Scientist: A lone histidine sits on a strand next to a cluster of phenylalanines, at the site our nanobody faces on a GCN5 family acetyltransferase from Sphingobacterium. Numbering runs sequentially along each chain, without an antibody scheme.

The target is: MLQYLTDDQIKAKLRLGKSEEQWLGYVQEDDYIILKWLRIDREEDKSFSVVYFESFDEGNEDFMDIYAFSLVDPDKPFGVIHIFPGIVDALEFANFTYKASSHRYISAGMIQEEYRDYMER

The starting nanobody is: QVQLVESGGGLVQPGGRLRLSCAASGFDFGGAALQWYRQSPGTERELVAAILGSGSLTDYGDSVKGRFTISRDNAKTTVYLEMNSLKPEDTATYYCSANPPESQYWGRGTQVTVSS

In silico complex, binder last:
Amino acid sequence: MLQYLTDDQIKAKLRLGKSEEQWLGYVQEDDYIILKWLRIDREEDKSFSVVYFESFDEGNEDFMDIYAFSLVDPDKPFGVIHIFPGIVDALEFANFTYKASSHRYISAGMIQEEYRDYMER
Amino acid sequence: QVQLVESGGGLVQPGGRLRLSCAASGFDFGGAALQWYRQSPGTERELVAAILGSGSLTDYGDSVKGRFTISRDNAKTTVYLEMNSLKPEDTATYYCSANPPESQYWGRGTQVTVSS
Repeated sequence: MLQYLTDDQIKAKLRLGKSEEQWLGYVQEDDYIILKWLRIDREEDKSFSVVYFESFDEGNEDFMDIYAFSLVDPDKPFGVIHIFPGIVDALEFANFTYKASSHRYISAGMIQEEYRDYMER
Repeated sequence: QVQLVESGGGLVQPGGRLRLSCAASGFDFGGAALQWYRQSPGTERELVAAILGSGSLTDYGDSVKGRFTISRDNAKTTVYLEMNSLKPEDTATYYCSANPPESQYWGRGTQVTVSS
């Protein structure tokens, strides 16, 4: 069952080095769909990354591993990476730039539940 | 080619004023989040000020609130830091950072020294 993190949980988990993710939606093109999502990680040097992904929708009921989907931009094989010294910097940037909501972050790995909900639409 | 070039640093007395500029080129400046950071030797880099969107959302480090003002001029593709009531603890290298949706860029820094 999908559970969104509270504001306090988001910050506490990031300080402990636990990654967070957020589904940002999709864009329908002529013959394909682009999925949009992001991840926030604590780096080894104690900075924080915001990584933005645009993936082709390559899943079905038997294959929902969004991490295995092909990224749209081959020049950015690890997504679009932004590095910030602080947690607040990273969260405000994600909200401003990618319209991330403070109420829709999930633990890393649970993004597959967002994809499942999208598939059932 | 992306460039971020800081200027306006220098030596100033306590209580003085400086205005830093960061001239940007090579990316979509209007869509970028812009920041000033600073770092003294032996310390971690810290946020000084951030300006998001067209300028309606700003944030400041606790130690500079009320003394520093960030602004942007999209026509000149430049971000500014007005520094008032300068203190010796403001001595640092000041870096601008630009974060358009597609990438992150850093300037090379400009030195500010506050000393009598």

Colleague: That histidine is the target's H82, and a neighboring helix presents E92, F93 and F96. Every structure and binding outcome here comes from computation, not measurement.

Scientist: Take the binder changes A33->F and P100->D. In CDR1, A33 rests against the target's F93 and F96, while P100 in CDR3 grazes H82. Is predicted binding better or worse?

Colleague: Neither; it looks about equal, so the starting design remains the incumbent. F33 meets the target's F84 and F93, and the binder's Q35 reaches F84. D100 makes only light contacts. The extra packing brings no net gain.

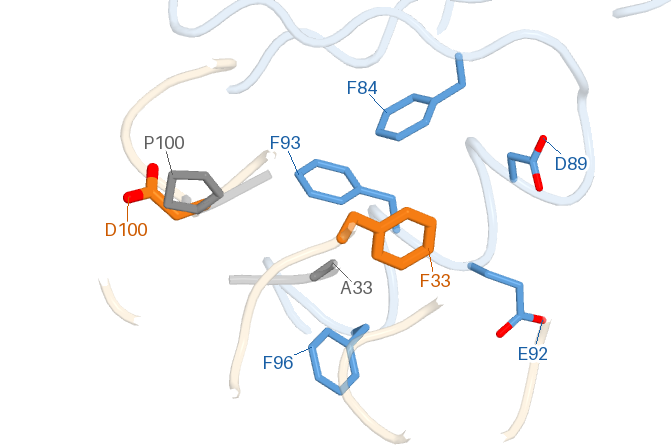
A33->F and P100->D with target F84, F93 and F96, showing old side chains in gray, new ones in orange and target residues in blue. Only one of the repeated predictions is pictured each time, with dashes for its possible hydrogen bonds; the description keeps to bonds found in a majority of the models.

Scientist: The binder's G31 in CDR1 and G53 in CDR2 both brush the target's F96. After G31->F and G53->S, how well does it bind?

Colleague: Probably far less well. No reliable pose emerges. Added bulk may crowd F96, or a loop may need glycine's flexibility, but neither change can be blamed individually.

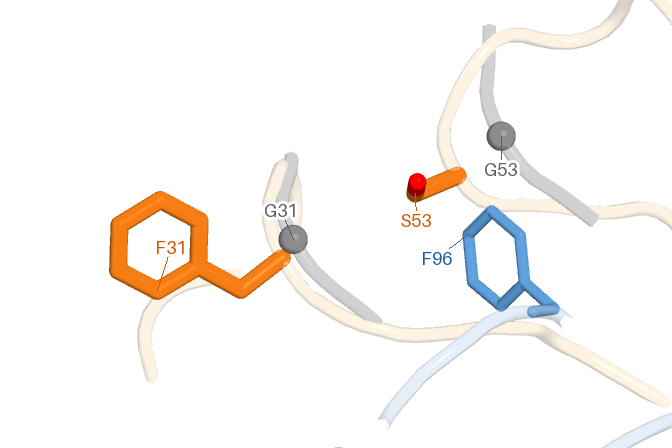
G31->F and G53->S with target F96, overlaid on the incumbent's pose.

Scientist: In CDR3, E102 makes a backbone hydrogen bond to the target's K76. Does E102->Y improve on the incumbent?

Colleague: No, predicted binding declines sharply, and the binder has no dependable placement. Tyrosine could keep a backbone bond, so I suspect its bulk, or the loss of negative charge near the lysine.

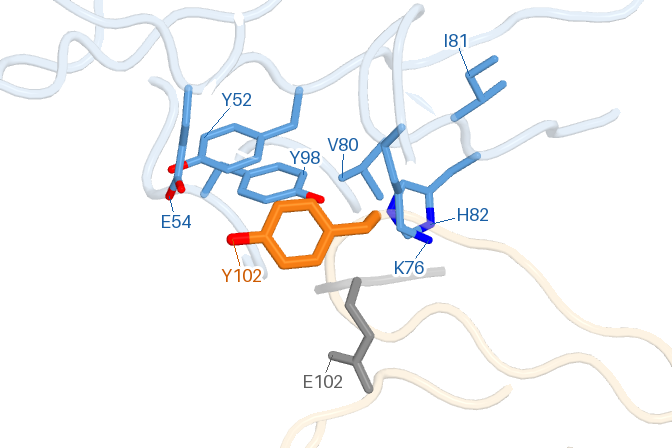
E102->Y with target K76, V80 and H82, overlaid on the incumbent's pose.

Scientist: The binder's P100 skims H82, while P101 leans on the target's T97 and bonds through its backbone to Y98. Is the variant with P100->I and P101->R predicted to be the better binder?

Colleague: No, far worse, with no trustworthy pose. Replacing both prolines with larger residues may loosen CDR3 or crowd it.

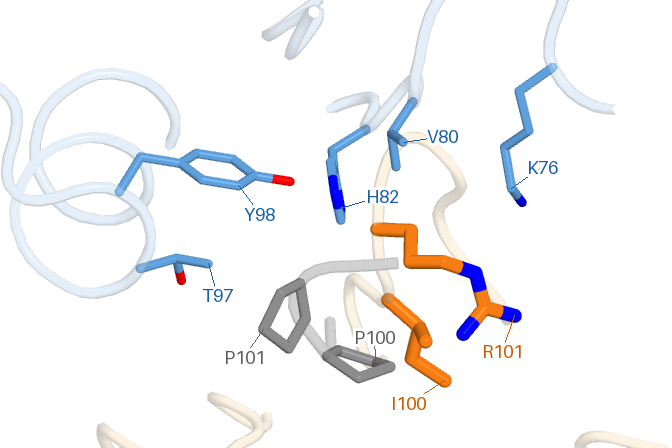
P100->I and P101->R with target H82, T97 and Y98, overlaid on the incumbent's pose.

Scientist: Consider A33->F with S103->A. The binder's A33 sits on F93 and F96, and S103 lightly meets the target's K76, V80 and H82. Is it correct that this variant outperforms the incumbent?

Colleague: Correct, as predicted, and both changes carry forward. F33 lies against the same two rings, plausibly burying more surface, while A103 grazes V80 and H82. A33->F gave no gain in its earlier pairing, so I can't credit it alone.

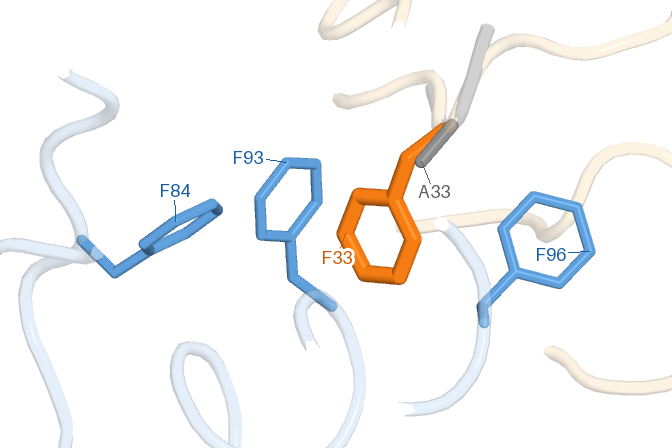
A33->F with target F84, F93 and F96.

Scientist: The binder's L52 in CDR2 contacts F96. N99 in CDR3 hydrogen-bonds to H82 and nestles against F84 and F93. What is the expected outcome of L52->V with N99->L?

Colleague: Likely severely impaired, and no convincing complex forms. Leucine's side chain cannot hydrogen-bond to the histidine, though the shorter valine may also matter.

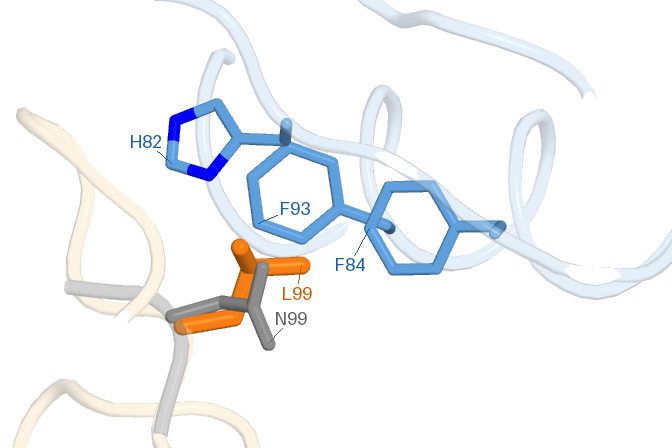
N99->L with target H82, F84 and F93, overlaid on the incumbent's pose.

Scientist: The incumbent's E102 now only brushes K76 and V80, and A103 brushes V80 and H82. Do E102->Y and A103->G leave binding better or worse?

Colleague: Much worse, by prediction, with the pose unresolved. Tyrosine alone was damaging earlier, so it may suffice to explain this.

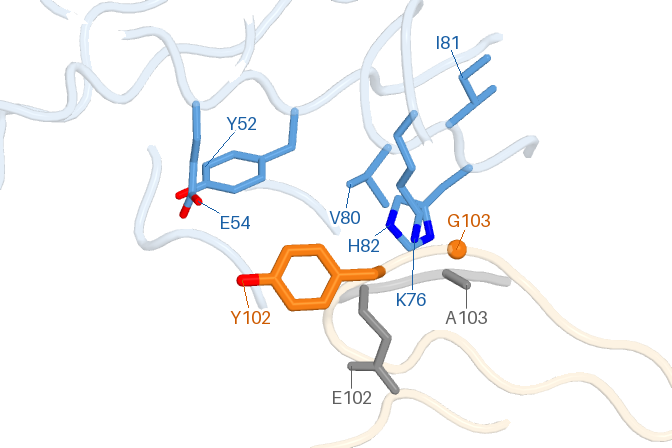
E102->Y and A103->G with target K76, V80 and H82, overlaid on the incumbent's pose.

Scientist: In CDR2, D59 lies near the target's similarly charged D89 and E92, while N99 bonds to H82. How does the binder fare after D59->Y and N99->L?

Colleague: It probably binds far less well, and its position is uncertain. Any relief of repulsion fails to compensate. Both variants carrying L99 fare badly, which casts suspicion on it without isolating it.

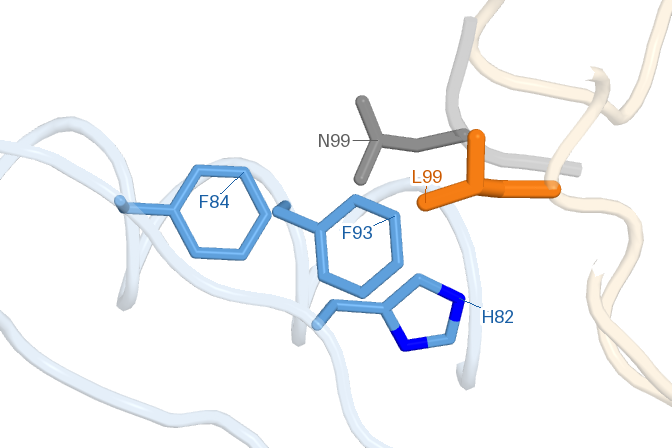
N99->L with target H82, F84 and F93.

Scientist: The binder's L57 in CDR2 just reaches E92, and P100 just reaches H82. Do L57->G and P100->M improve binding?

Colleague: No, it declines in the prediction. G57 has no lasting contact, and M100 skims H82 and Y98. Elsewhere, the binder's Q35 bonds to the target's I83 backbone, L47 meets F84 and D59 meets P85. Those gains don't explain a decline.

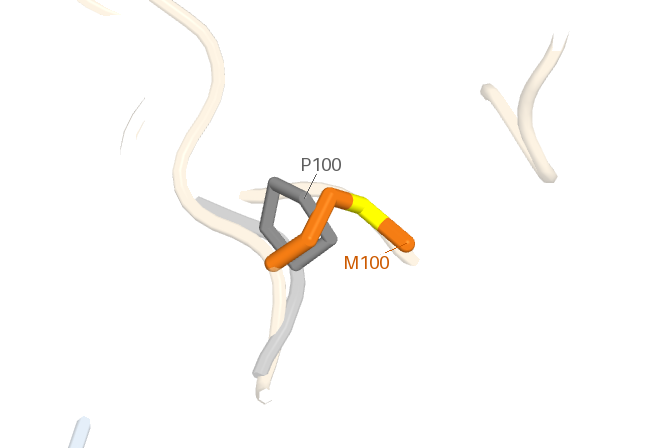
P100->M, with no target residue near enough to draw.

Scientist: What about P100->D alone, replacing that proline's faint contact with H82? Is this variant predicted to be better?

Colleague: No, worse. D100 grazes the target's H82, F93, T97 and Y98, and the binder's E102 gains a backbone bond and a salt bridge with K76. Again, the contacts don't account for the result.

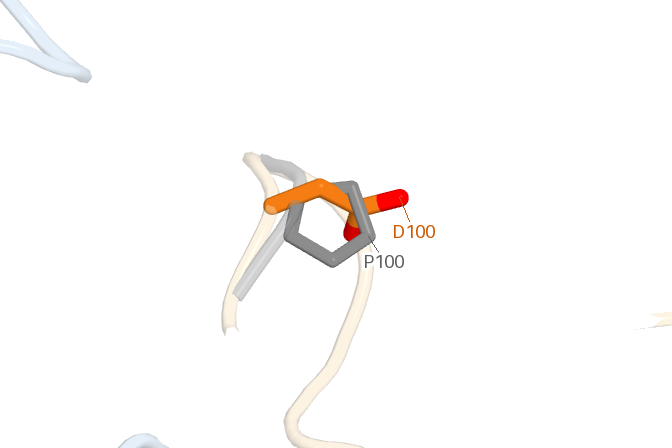
P100->D, with no target residue near enough to draw.

Scientist: The binder's A103 lightly touches V80 and H82. Would I be correct that A103->Y outperforms the incumbent?

Colleague: No, it is predicted to underperform badly, with no credible pose. Serine and alanine both fit here, so there is probably too little room beside the strand for a ring.

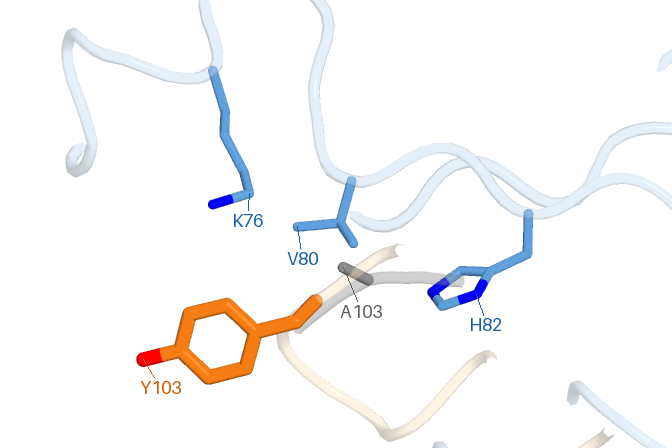
A103->Y with target K76, V80 and H82.

Scientist: Give me the expected outcome of N99->S, at the asparagine that bonds to H82 and contacts F84 and F93.

Colleague: Likely comparable, so the incumbent stays. S99 keeps the hydrogen bond and fits against H82 and F93, while the binder's P100 adds a backbone bond to H82. A small polar partner seems to satisfy the histidine.

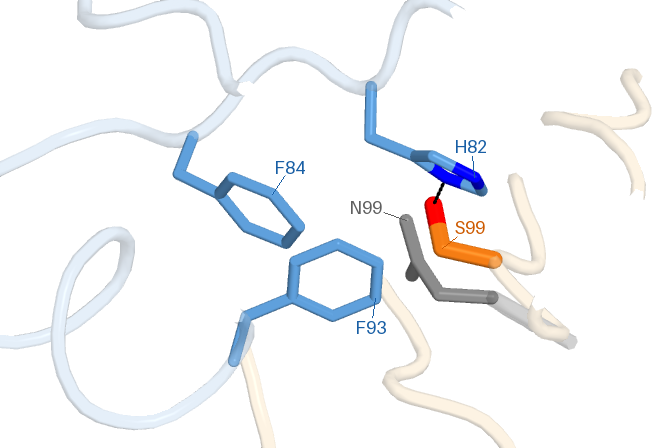
N99->S with target H82, F84 and F93.

Scientist: In CDR2, L52 rests on F96 and G53 grazes it. With L52->N and G53->P, is binding better or worse?

Colleague: Better, as modelled, and this becomes the incumbent. N52 hydrogen-bonds to the target's E92, while P53 takes over against F96. The binder's Q35 bonds to the I83 backbone, A50 meets P85 and L57 meets V88. The pair seems to divide the work, with an amide for the carboxylate and a nonpolar ring for the phenylalanine.

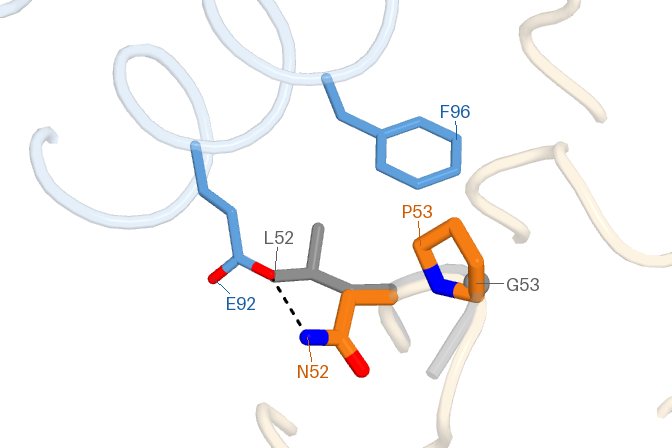
L52->N and G53->P with target E92 and F96, the previous binder overlaid on the variant's pose.

Scientist: In this incumbent, N99 still engages H82, F84 and F93. How well does it bind after N99->S?

Colleague: Probably about as well as before, so asparagine stays. Serine again keeps the bond to H82 and contact with F93, which suggests that bond matters more than reaching F84 from here.

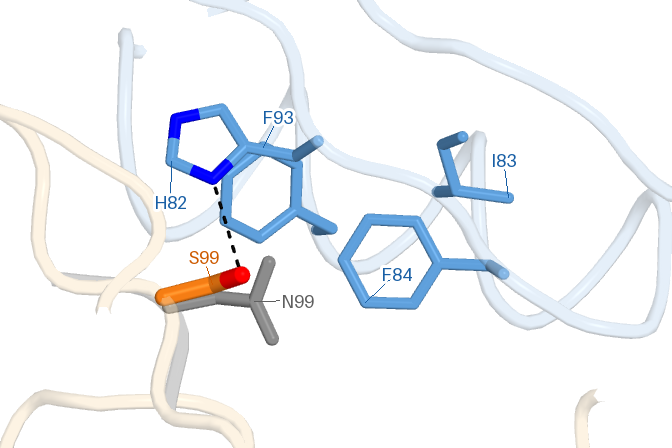
N99->S with target H82, F84 and F93.

Scientist: The binder's P100 still only skims H82. Does P100->D improve binding in this background?

Colleague: Yes, predicted binding improves, and the change is kept. D100 makes the same light contacts as earlier, while N99 now also presses against H82. Since this change hurt before, its value apparently depends on the remodelled CDR2, perhaps through how the binder sits.

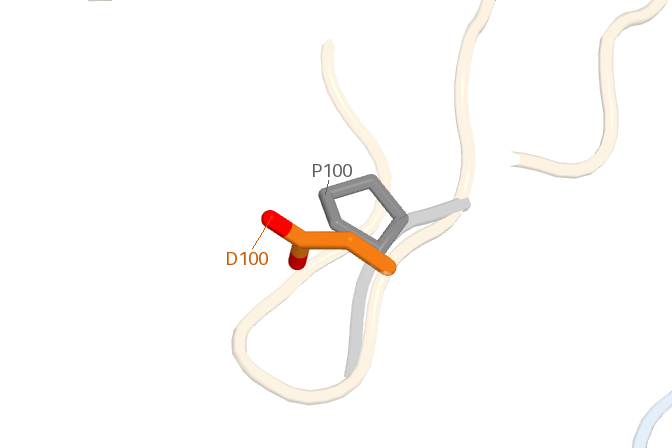
P100->D, with no target residue near enough to draw.

Scientist: The binder's G31 brushes F96. Is the G31->S variant predicted to be the better binder?

Colleague: No, comparable, so glycine stays. S31 makes fuller contact with F96 without a clear benefit. A small side chain seems to be tolerated here.

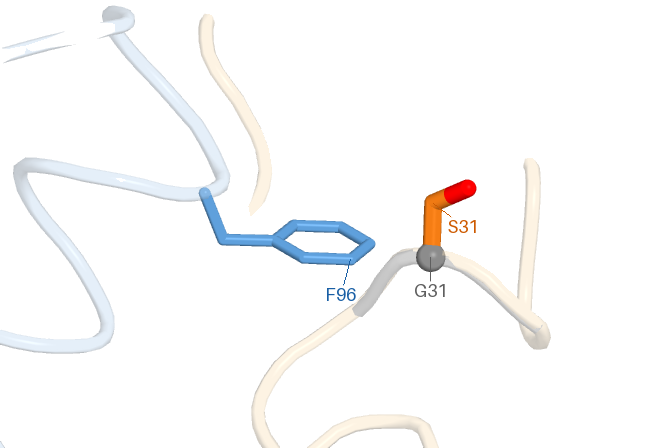
G31->S with target F96.

Scientist: The binder's P101 lies against T97, with a backbone bond to Y98. Is it correct to say P101->D outperforms the incumbent?

Colleague: No, it underperforms in the prediction. D101 keeps the backbone bond and leans on Y98, but gives up T97. Proline's fit and rigidity probably help, and adjacent aspartates may repel each other.

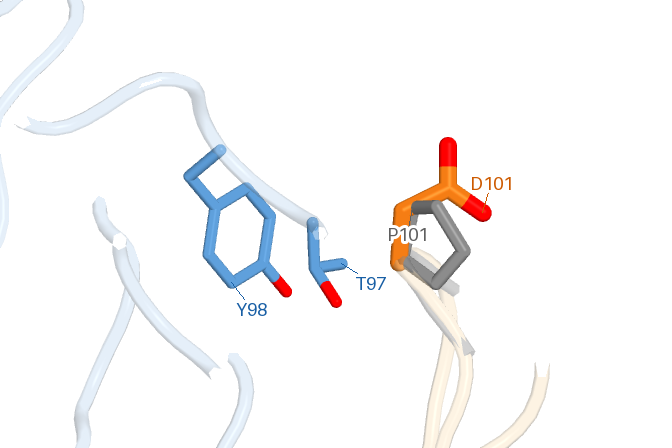
P101->D with target T97 and Y98.

Scientist: The binder's D100 lightly touches H82, F93, T97 and Y98. What is the expected outcome of D100->E?

Colleague: Likely greatly impaired. E100 makes a backbone bond to H82, but the binder's N99 loses contact with F84. The charge is unchanged, so the extra length may be shifting the loop.

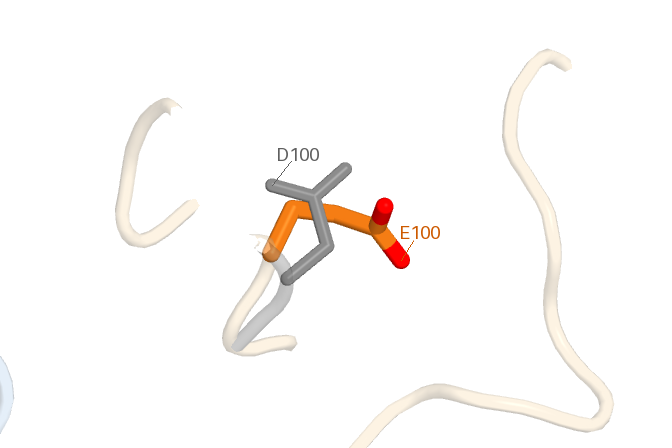
D100->E, with no target residue near enough to draw.

Scientist: Which design comes out best overall?

Colleague: The one carrying A33->F, L52->N, G53->P, P100->D and S103->A. It is predicted to bind far better than the start, with a confidently modelled interface.

Its sequence is: QVQLVESGGGLVQPGGRLRLSCAASGFDFGGAFLQWYRQSPGTERELVAAINPSGSLTDYGDSVKGRFTISRDNAKTTVYLEMNSLKPEDTATYYCSANDPEAQYWGRGTQVTVSS

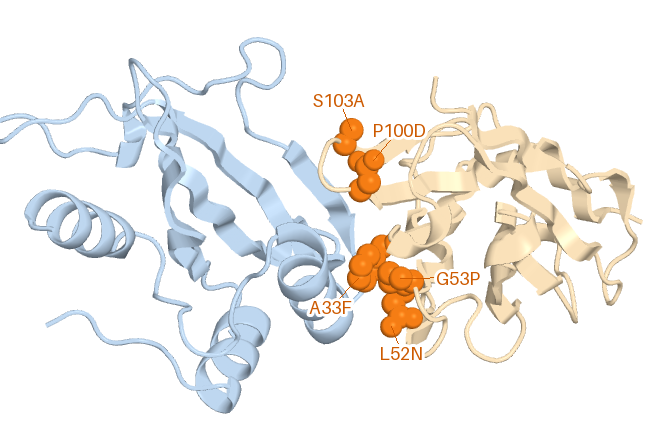
The final complex, with the target pale blue, the binder pale orange and side chains that differ from the start as orange spheres.

Scientist: So what does this target want from a binder?

Colleague: The predictions favor nonpolar cover for its phenylalanines, with hydrogen bonds around them. The binder's F33 spans the target's F84, F93 and F96, and P53 adds to F96. L47 and A50 cover P85, while L57 rests on V88. For polar partners, the target's H82 takes asparagine or serine at binder position 99, E92 takes N52, and the I83 backbone takes Q35.

In CDR3, the predictions favor proline at 101 against T97 and a small residue at 103. Aspartate at 100 helps only once N52 and P53 are in place. They disfavor glutamate at 100, aspartate at 101, tyrosine at 102 or 103, and probably leucine at 99.